Q: The target is a type II toxin-antitoxin system RelB/DinJ family antitoxin from Coriobacteriia.

Target sequence: MANSNVTIRIDDELKKQADEMFDELGMSFTTAVNVFVKQALREGALPFEVTLHPRGRTAYDYATEDLPAK

Starting minibinder: GEAEVTIQIQIDDEMERLLARNARRIERLARKIERLAQRFARKASSGSGSEKKIAIILIIISAVIIFLIAIARRRS

Computed backbone of the complex, before any changes:
């Protein structure tokens, strides 16, 4: 078992809204992040579309909009 | 202001191998998504709360993935 502490800086208002959203989903902030990060690492992609909203649009679609050449 | 948030992530052997093998690819995707999420957060400050919530989650996930990749590279 290996645990890593990740520290991030976010706006106070954004953090409050995230807590409210996860509470509506019936899960803690830490639990939700753990699930999403583990799935993203296992799949090699960002699976947040599956659990974050009722719509099908993903941040990946926006991130790949301007693909860099190797 | 800004808040500092610490998240405890469980990493098993499979995830460590995935991080080592695909670190640069995953890091690039996470950084792109973090930048887009930050743009959504700024745009959503004048928009609806739903867009803001999505942006927050994207920022958090991207930052955590990038941080985990950095930790895995230090261990090598």
């Amino acid at each position: 078992m290996a645990n890593s502490n990740v520290t991030i800086r976010i706006d106070d208002e954004l953090k409050k809204q995230a807590d409210e959203m996860f509470d509506e989903l019936g899960m803690s902030f830490t639990t939700a992040v753990n699930v999403f990060v583990k799935q993203a690492l296992r799949e090699g992609a960002l699976p947040f579309e599956v659990t974050l909203h009722p719509r099908g649009r993903t941040a990946y679609d926006y991130a790949t909009e301007d693909l860099p050449a190797k | 202001g800004e808040a500092e948030v610490t998240i405890q992530i469980q990493i098993d052997d499979e995830m460590e191998r995935l991080l080592a093998r695909n670190a640069r690819r995953i890091e690039r995707l996470a950084r792109k998504i973090e930048r887009l999420a930050q743009r959504f957060a700024r745009k959503a400050s004048s928009g609806s709360g739903s867009e803001k919530k999505i942006a927050i989650i994207l920022i958090i996930i991207s930052a955590v993935i990038i941080f985990l990749i950095a930790i895995a590279r230090r261990r090598s």

A: All structures and binding outcomes here are computed predictions, and none has been measured in an experiment.

Q: What does I9->L + Q10->H do in the binder's strand?

A: The starting design has no reliable placement on the target, so neither old residue has known contacts. The pair is predicted to be neutral. The placement stays uncertain, and the start remains the running best.

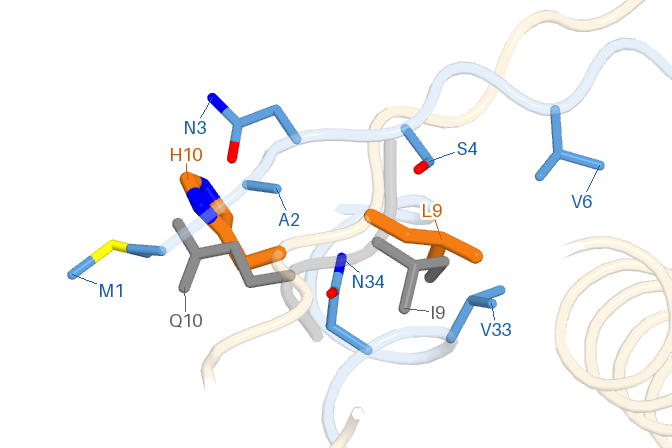
I9->L + Q10->H near target N3, S4, V6 and N34, with old side chains gray, new ones orange and target residues blue. Throughout, dashed lines are the polar contacts of just the one model drawn; the text goes by what most predictions agree on, which may be fewer bonds.

Q: What about V5->W in the strand + F40->L in the first helix, also without known contacts?

A: This is predicted to be tolerated, but is not kept. Binder W5 pairs its backbone with target I8 and lies against target I8, I10, K15, A18 and F29, while binder L40 meets target L52. These contacts do not translate into an advantage.

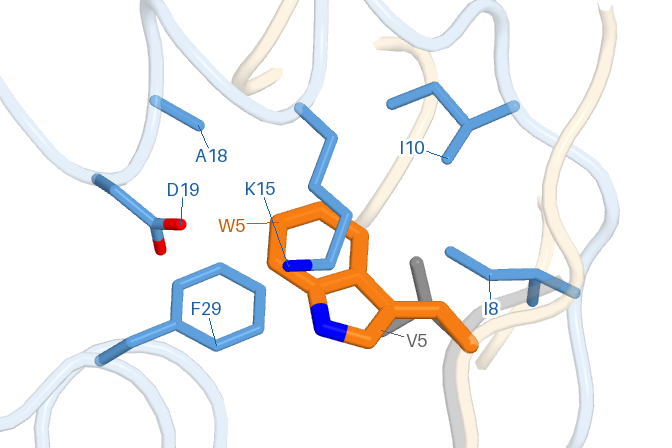
V5->W with target I8, I10, K15, A18 and F29.

Q: How does Q8->D in the strand + L68->I in the second helix fare?

A: No change in binding is expected from adding this charge and reshaping the leucine. Neither position has dependable contacts before or after, and the start stays.

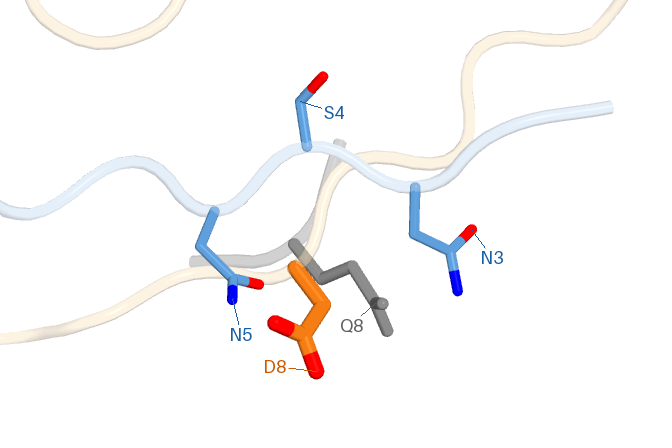
Q8->D beside target N3, S4 and N5.

Q: I7->S + I57->V shrinks isoleucines in the strand and second helix, whose partners are unknown. What follows?

A: A predicted loss, still without a reliable placement. Removing hydrophobic surface may be the cost, particularly with polar serine, but the two substitutions cannot be separated here.

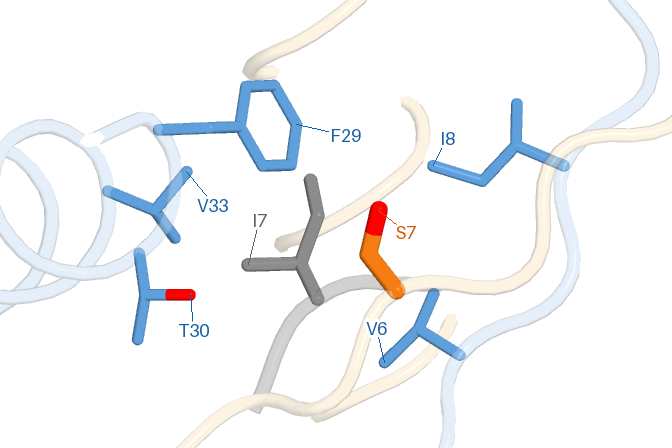
I7->S with target V6, I8, F29, T30 and V33.

Q: And K52->Y + K53->L, replacing lysines in the second helix?

A: Trading these charges for hydrophobic bulk is predicted to be neutral. No contacts can be assigned on either side of the change, and the lysines stay.

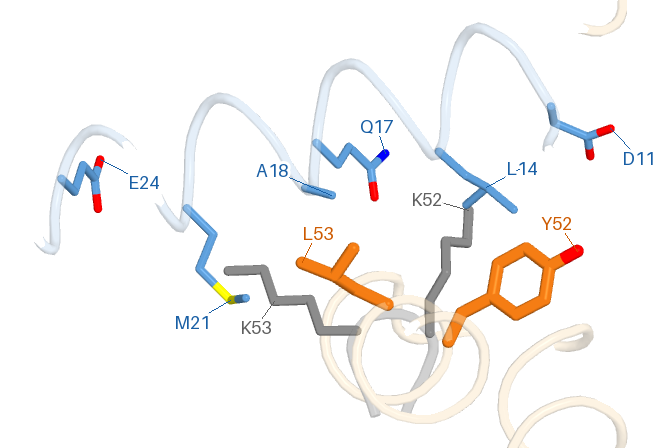
K52->Y + K53->L near target L14, Q17, A18 and M21.

Q: What happens with E14->D in the first helix + I57->E, again with no established partners?

A: The variant is expected to be a weaker binder, and its placement is unresolved. Aspartate suits a helix less well than glutamate, and position 57 turns from hydrophobic to charged; either could contribute.

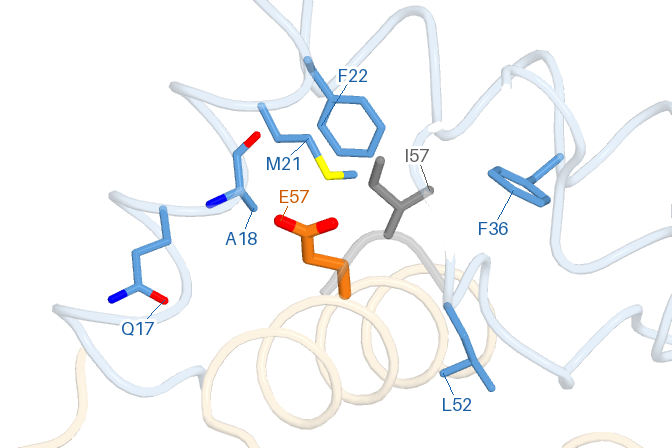
I57->E with target A18, M21, F22 and F36.

Q: What of I7->T + L18->E, in the strand and first helix?

A: With no contacts to go on, old or new, the pair is predicted to be damaging. Both variants with a polar residue at binder position 7 lose ground, suggesting a need for hydrophobicity there, though each includes another substitution.

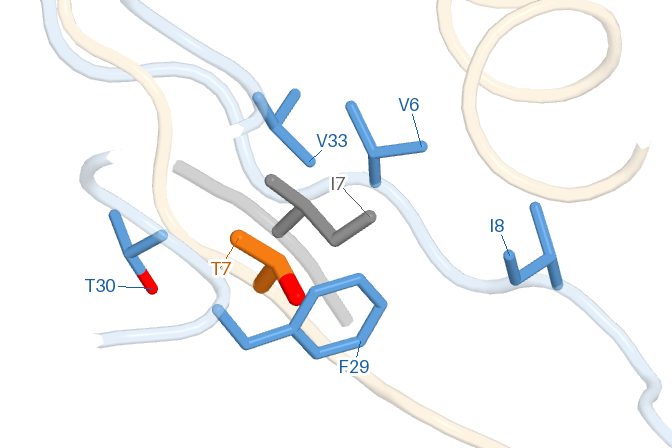
I7->T among target V6, I8, F29 and V33.

Q: How about E2->P + I9->L in the strand, together with I57->M?

A: These are predicted to be tolerated, with the binder's position uncertain before and after. Leucine and methionine preserve hydrophobic character, which may be why little changes. The start is still the running best.

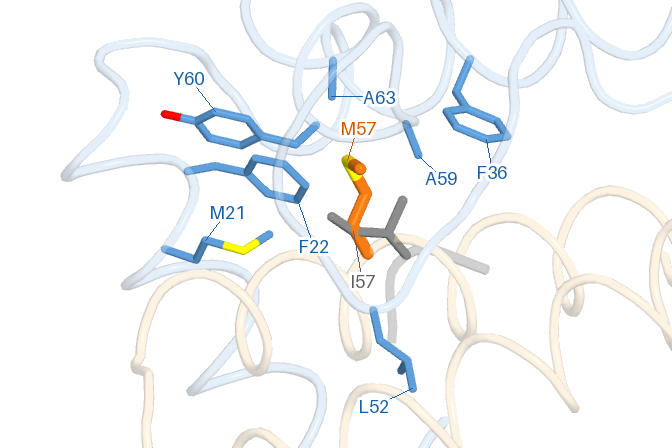
I57->M near target M21, F22 and F36.

Q: G1->S + A63->K changes the binder's tip and second helix, neither with known contacts. What is the result?

A: A predicted gain, and this becomes the running best. The binder now has a defined placement. Its S1 hydrogen-bonds to target D12, including backbone to backbone, and its K63 rests on target I8 and I10. Serine may secure the end of the strand while lysine's long hydrocarbon stem covers the isoleucines, but neither is tested alone.

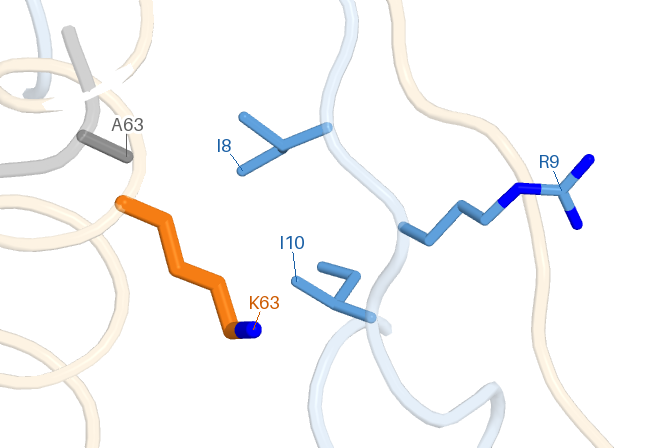
A63->K beside target I8, R9 and I10.

Q: Binder I9 now pairs its backbone with target S4 and touches target V6 and N34, while binder I54 contacts target F48. What does I9->S + I54->E do?

A: It is predicted to be damaging, and the defined placement disappears. Serine could still make the backbone bond, so lost side-chain packing or weaker strand preference is a plausible cause. The new acid near target F48 may also contribute.

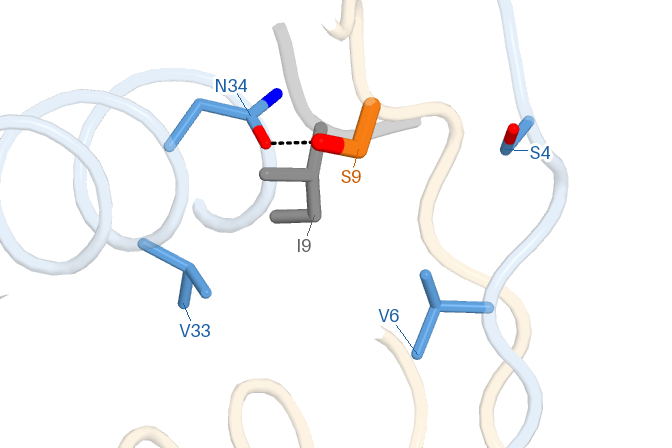
I9->S with target S4, V6, V33 and N34.

Q: Consider L19->F + L29->V + I60->V. Binder L19 touches target L41, binder L29 touches target A59 and A63, and binder I60 touches target F29 and V33.

A: A weaker binder is expected, with no trustworthy placement. All three remain hydrophobic, so size and shape probably matter somewhere among them: phenylalanine may crowd its site, or a valine may leave a gap.

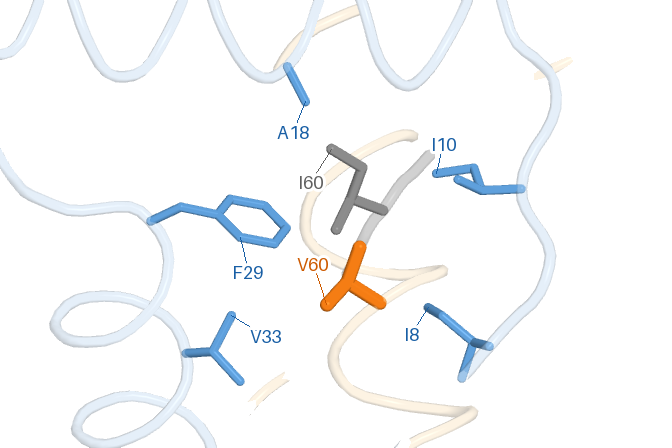
I60->V with target I8, I10, F29 and V33.

Q: What about A3->E + Q10->L? Binder A3 pairs with target I10 and bonds to target D12 through backbone, and binder Q10 makes backbone-mediated bonds to target N34 and K38.

A: The pair is predicted to be neutral and is not kept. Binder E3 retains the pairing and reaches target K15, while binder L10 keeps its bonds and adds target N3. A few contacts fade, including binder K63 on target I10. Backbone bonding probably makes these positions forgiving.

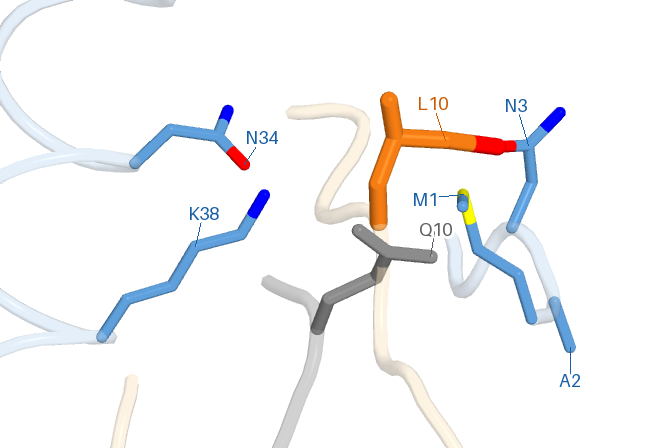
Q10->L near target N3, N34 and K38.

Q: Binder K32 lies against target A63 and E65, bonding to the latter's backbone, and binder R75 only grazes target S4. How does K32->V + R75->S fare?

A: It is predicted to be tolerated, without displacing the running best. Neither new residue holds a lasting target contact, and small shifts occur elsewhere. Both original contacts therefore look dispensable.

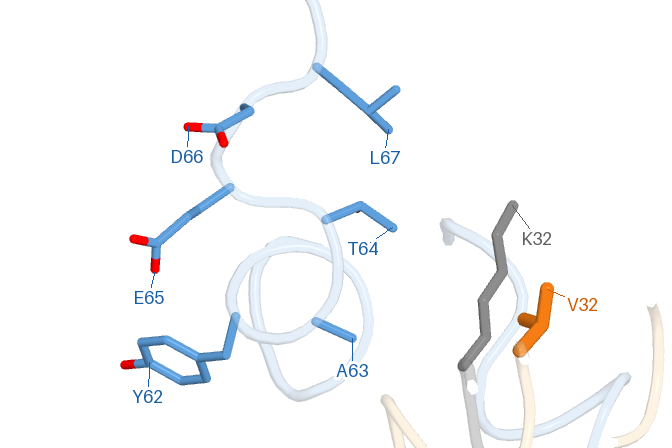
K32->V near target Y62, A63 and E65.

Q: And K32->R + I57->V, where binder I57 sits among target M21, F22, F36 and F48?

A: No change in binding is expected, so the running best stands. Binder R32 makes no persistent contact, but binder V57 keeps all of isoleucine's partners, and binder E2 gains a salt bridge to target R9. Valine seems sufficient for this hydrophobic patch, which points toward I7->S as the cause of the earlier predicted loss, although the background differs.

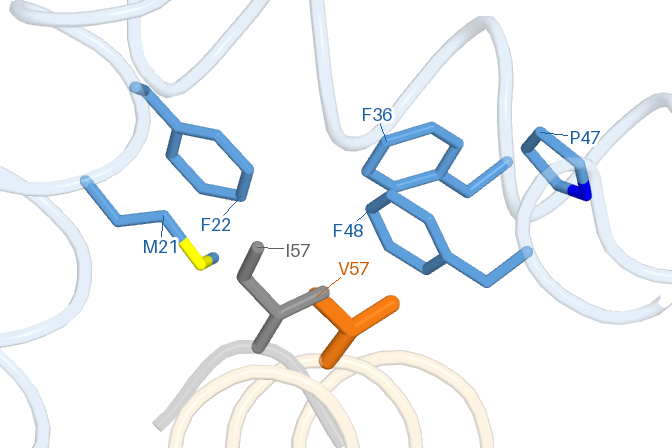
I57->V with target M21, F22, F36 and F48.

Q: Binder E4 contacts target T7 and R9, forming a salt bridge with the arginine. What does E4->Q + L29->V do, given binder L29's contacts with target A59 and A63?

A: It is predicted to be neutral and is set aside. Binder Q4 keeps only target T7, and binder V29 moves to target F48. The salt bridge between binder D12 and target R42 also goes, so neither bridge seems essential. Since L29->V is accepted here, L19->F or I60->V more likely explains the earlier triple's predicted loss.

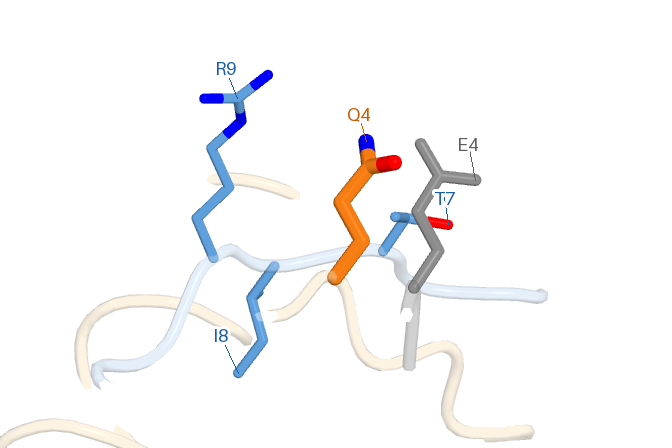
E4->Q beside target T7, I8 and R9.

Q: What about E4->S + I9->Y + L68->W? Binder E4 bridges to target R9, and binder I9 and L68 both lean on target V6.

A: This brings a large predicted loss, and the binder no longer settles in a reliable position. Because the salt bridge looks expendable, suspicion falls on the two big aromatics, which may crowd target V6 and disrupt strand pairing. Neither is isolated.

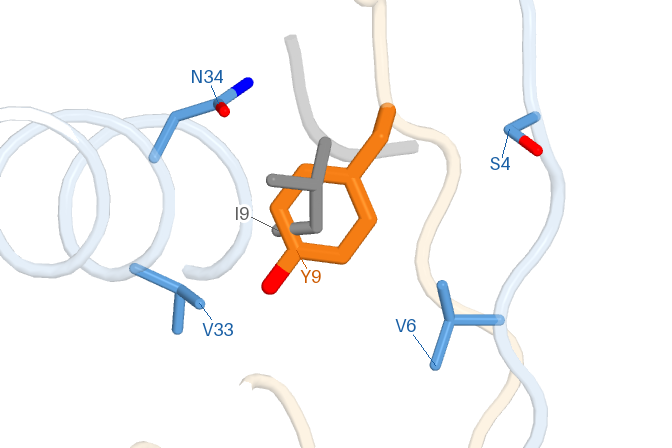
I9->Y with target S4, V6, V33 and N34.

Q: Binder E14 forms a salt bridge with target R42, and binder I65 contacts target L41. What comes of E14->D + I65->A?

A: The variant is expected to be a weaker binder, and its placement becomes uncertain. Aspartate keeps the charge but has less reach and helix preference, while alanine gives up hydrophobic cover. Both variants containing E14->D show predicted losses, though it never appears alone.

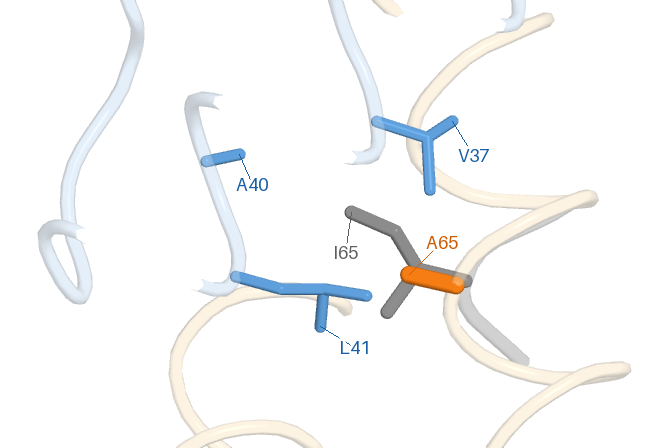
I65->A near target V37, A40 and L41.

Q: How does A3->E + L19->M + I54->K do? Binder A3 bonds to target I10 and D12, binder L19 touches target L41, and binder I54 touches target F48.

A: It is predicted to be advantageous and becomes the running best. Binder E3 keeps the backbone bonds and reaches target K15, though it sits near the like-charged target D12. Binder M19 retains target L41, binder K54 just brushes target V50, and binder L58 picks up that valine. A few contacts elsewhere lapse. A3->E brought no benefit in its earlier pairing, so flexible methionine or the lysine may matter more, but the contacts give no clear explanation.

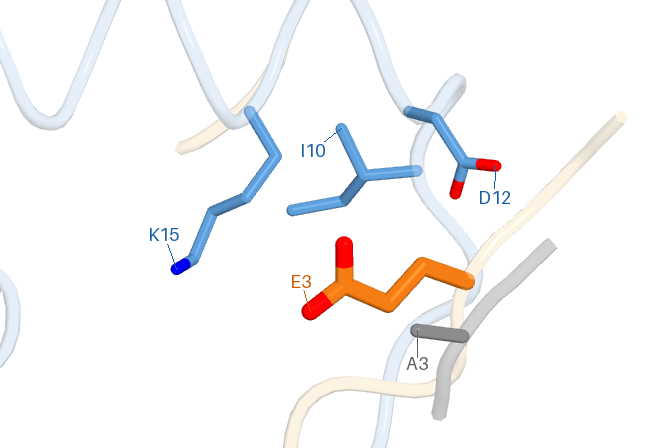
A3->E with target I10, D12 and K15.

Q: In the first helix, binder M15 rests on target K38 and L41, and binder L36 on target L52 and A59. What does M15->E + L36->R do?

A: It gives a large predicted gain and is carried forward. Binder E15 forms salt bridges with target K38 and R42. Binder R36 forms them with target E65 and D66, lies against target Y62 and A63, and bonds to the tyrosine's backbone. In the strand, binder I7 and Q10 gain contacts while a few others fade. Matching both oppositely charged target patches is the likely reason, though each substitution's share is unknown.

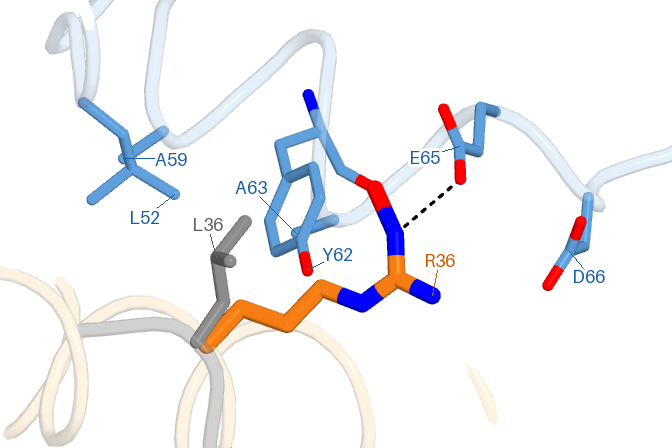
L36->R with target Y62, A63, E65 and D66.

Q: Which design is best overall?

A: That last variant, which carries G1->S + A3->E + M15->E + L19->M + L36->R + I54->K + A63->K. It has a confidently modelled interface and is expected to be a much stronger binder than the start.

Final sequence: SEEEVTIQIQIDDEEERLMARNARRIERLARKIERRAQRFARKASSGSGSEKKKAIILIIISKVIIFLIAIARRRS

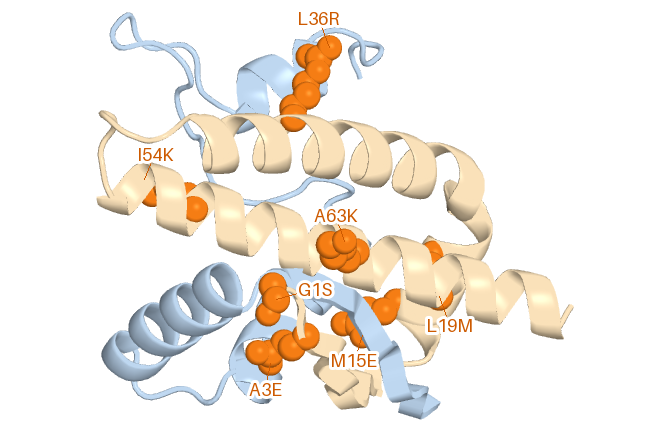
The final complex, with the target pale blue, the binder pale orange and side chains that differ from the start as orange spheres.

Q: What does this target want from a binder?

A: The predictions favor a strand that pairs with the target's own, through binder positions 3, 5, 7, 9 and 11, with serine at position 1 bonding to target D12. Binder positions 7 and 9 appear to need medium-sized hydrophobic side chains, facing target V6, I8, F29 and V33.

The second helix supplies more hydrophobic cover. Isoleucine or valine at binder position 57 suits target M21, F22, F36 and F48, while binder I60, I61, V64, F67 and L68 continue the surface past target F29 and V37 to V6. Lysine at binder position 63 reaches target I8, and methionine at 19 covers target L41.

On the first helix, the predictions favor complementary charges: glutamate at binder position 15 for target K38 and R42, and arginine at 36 for target E65 and D66. The charges at binder positions 4, 32 and 75 seem optional.

They disfavor small polar residues at binder positions 7 and 9, large aromatics around target V6, acid at binder position 57, and shortening binder E14 or I65. Each of these warnings is an inference from substitutions made in combination.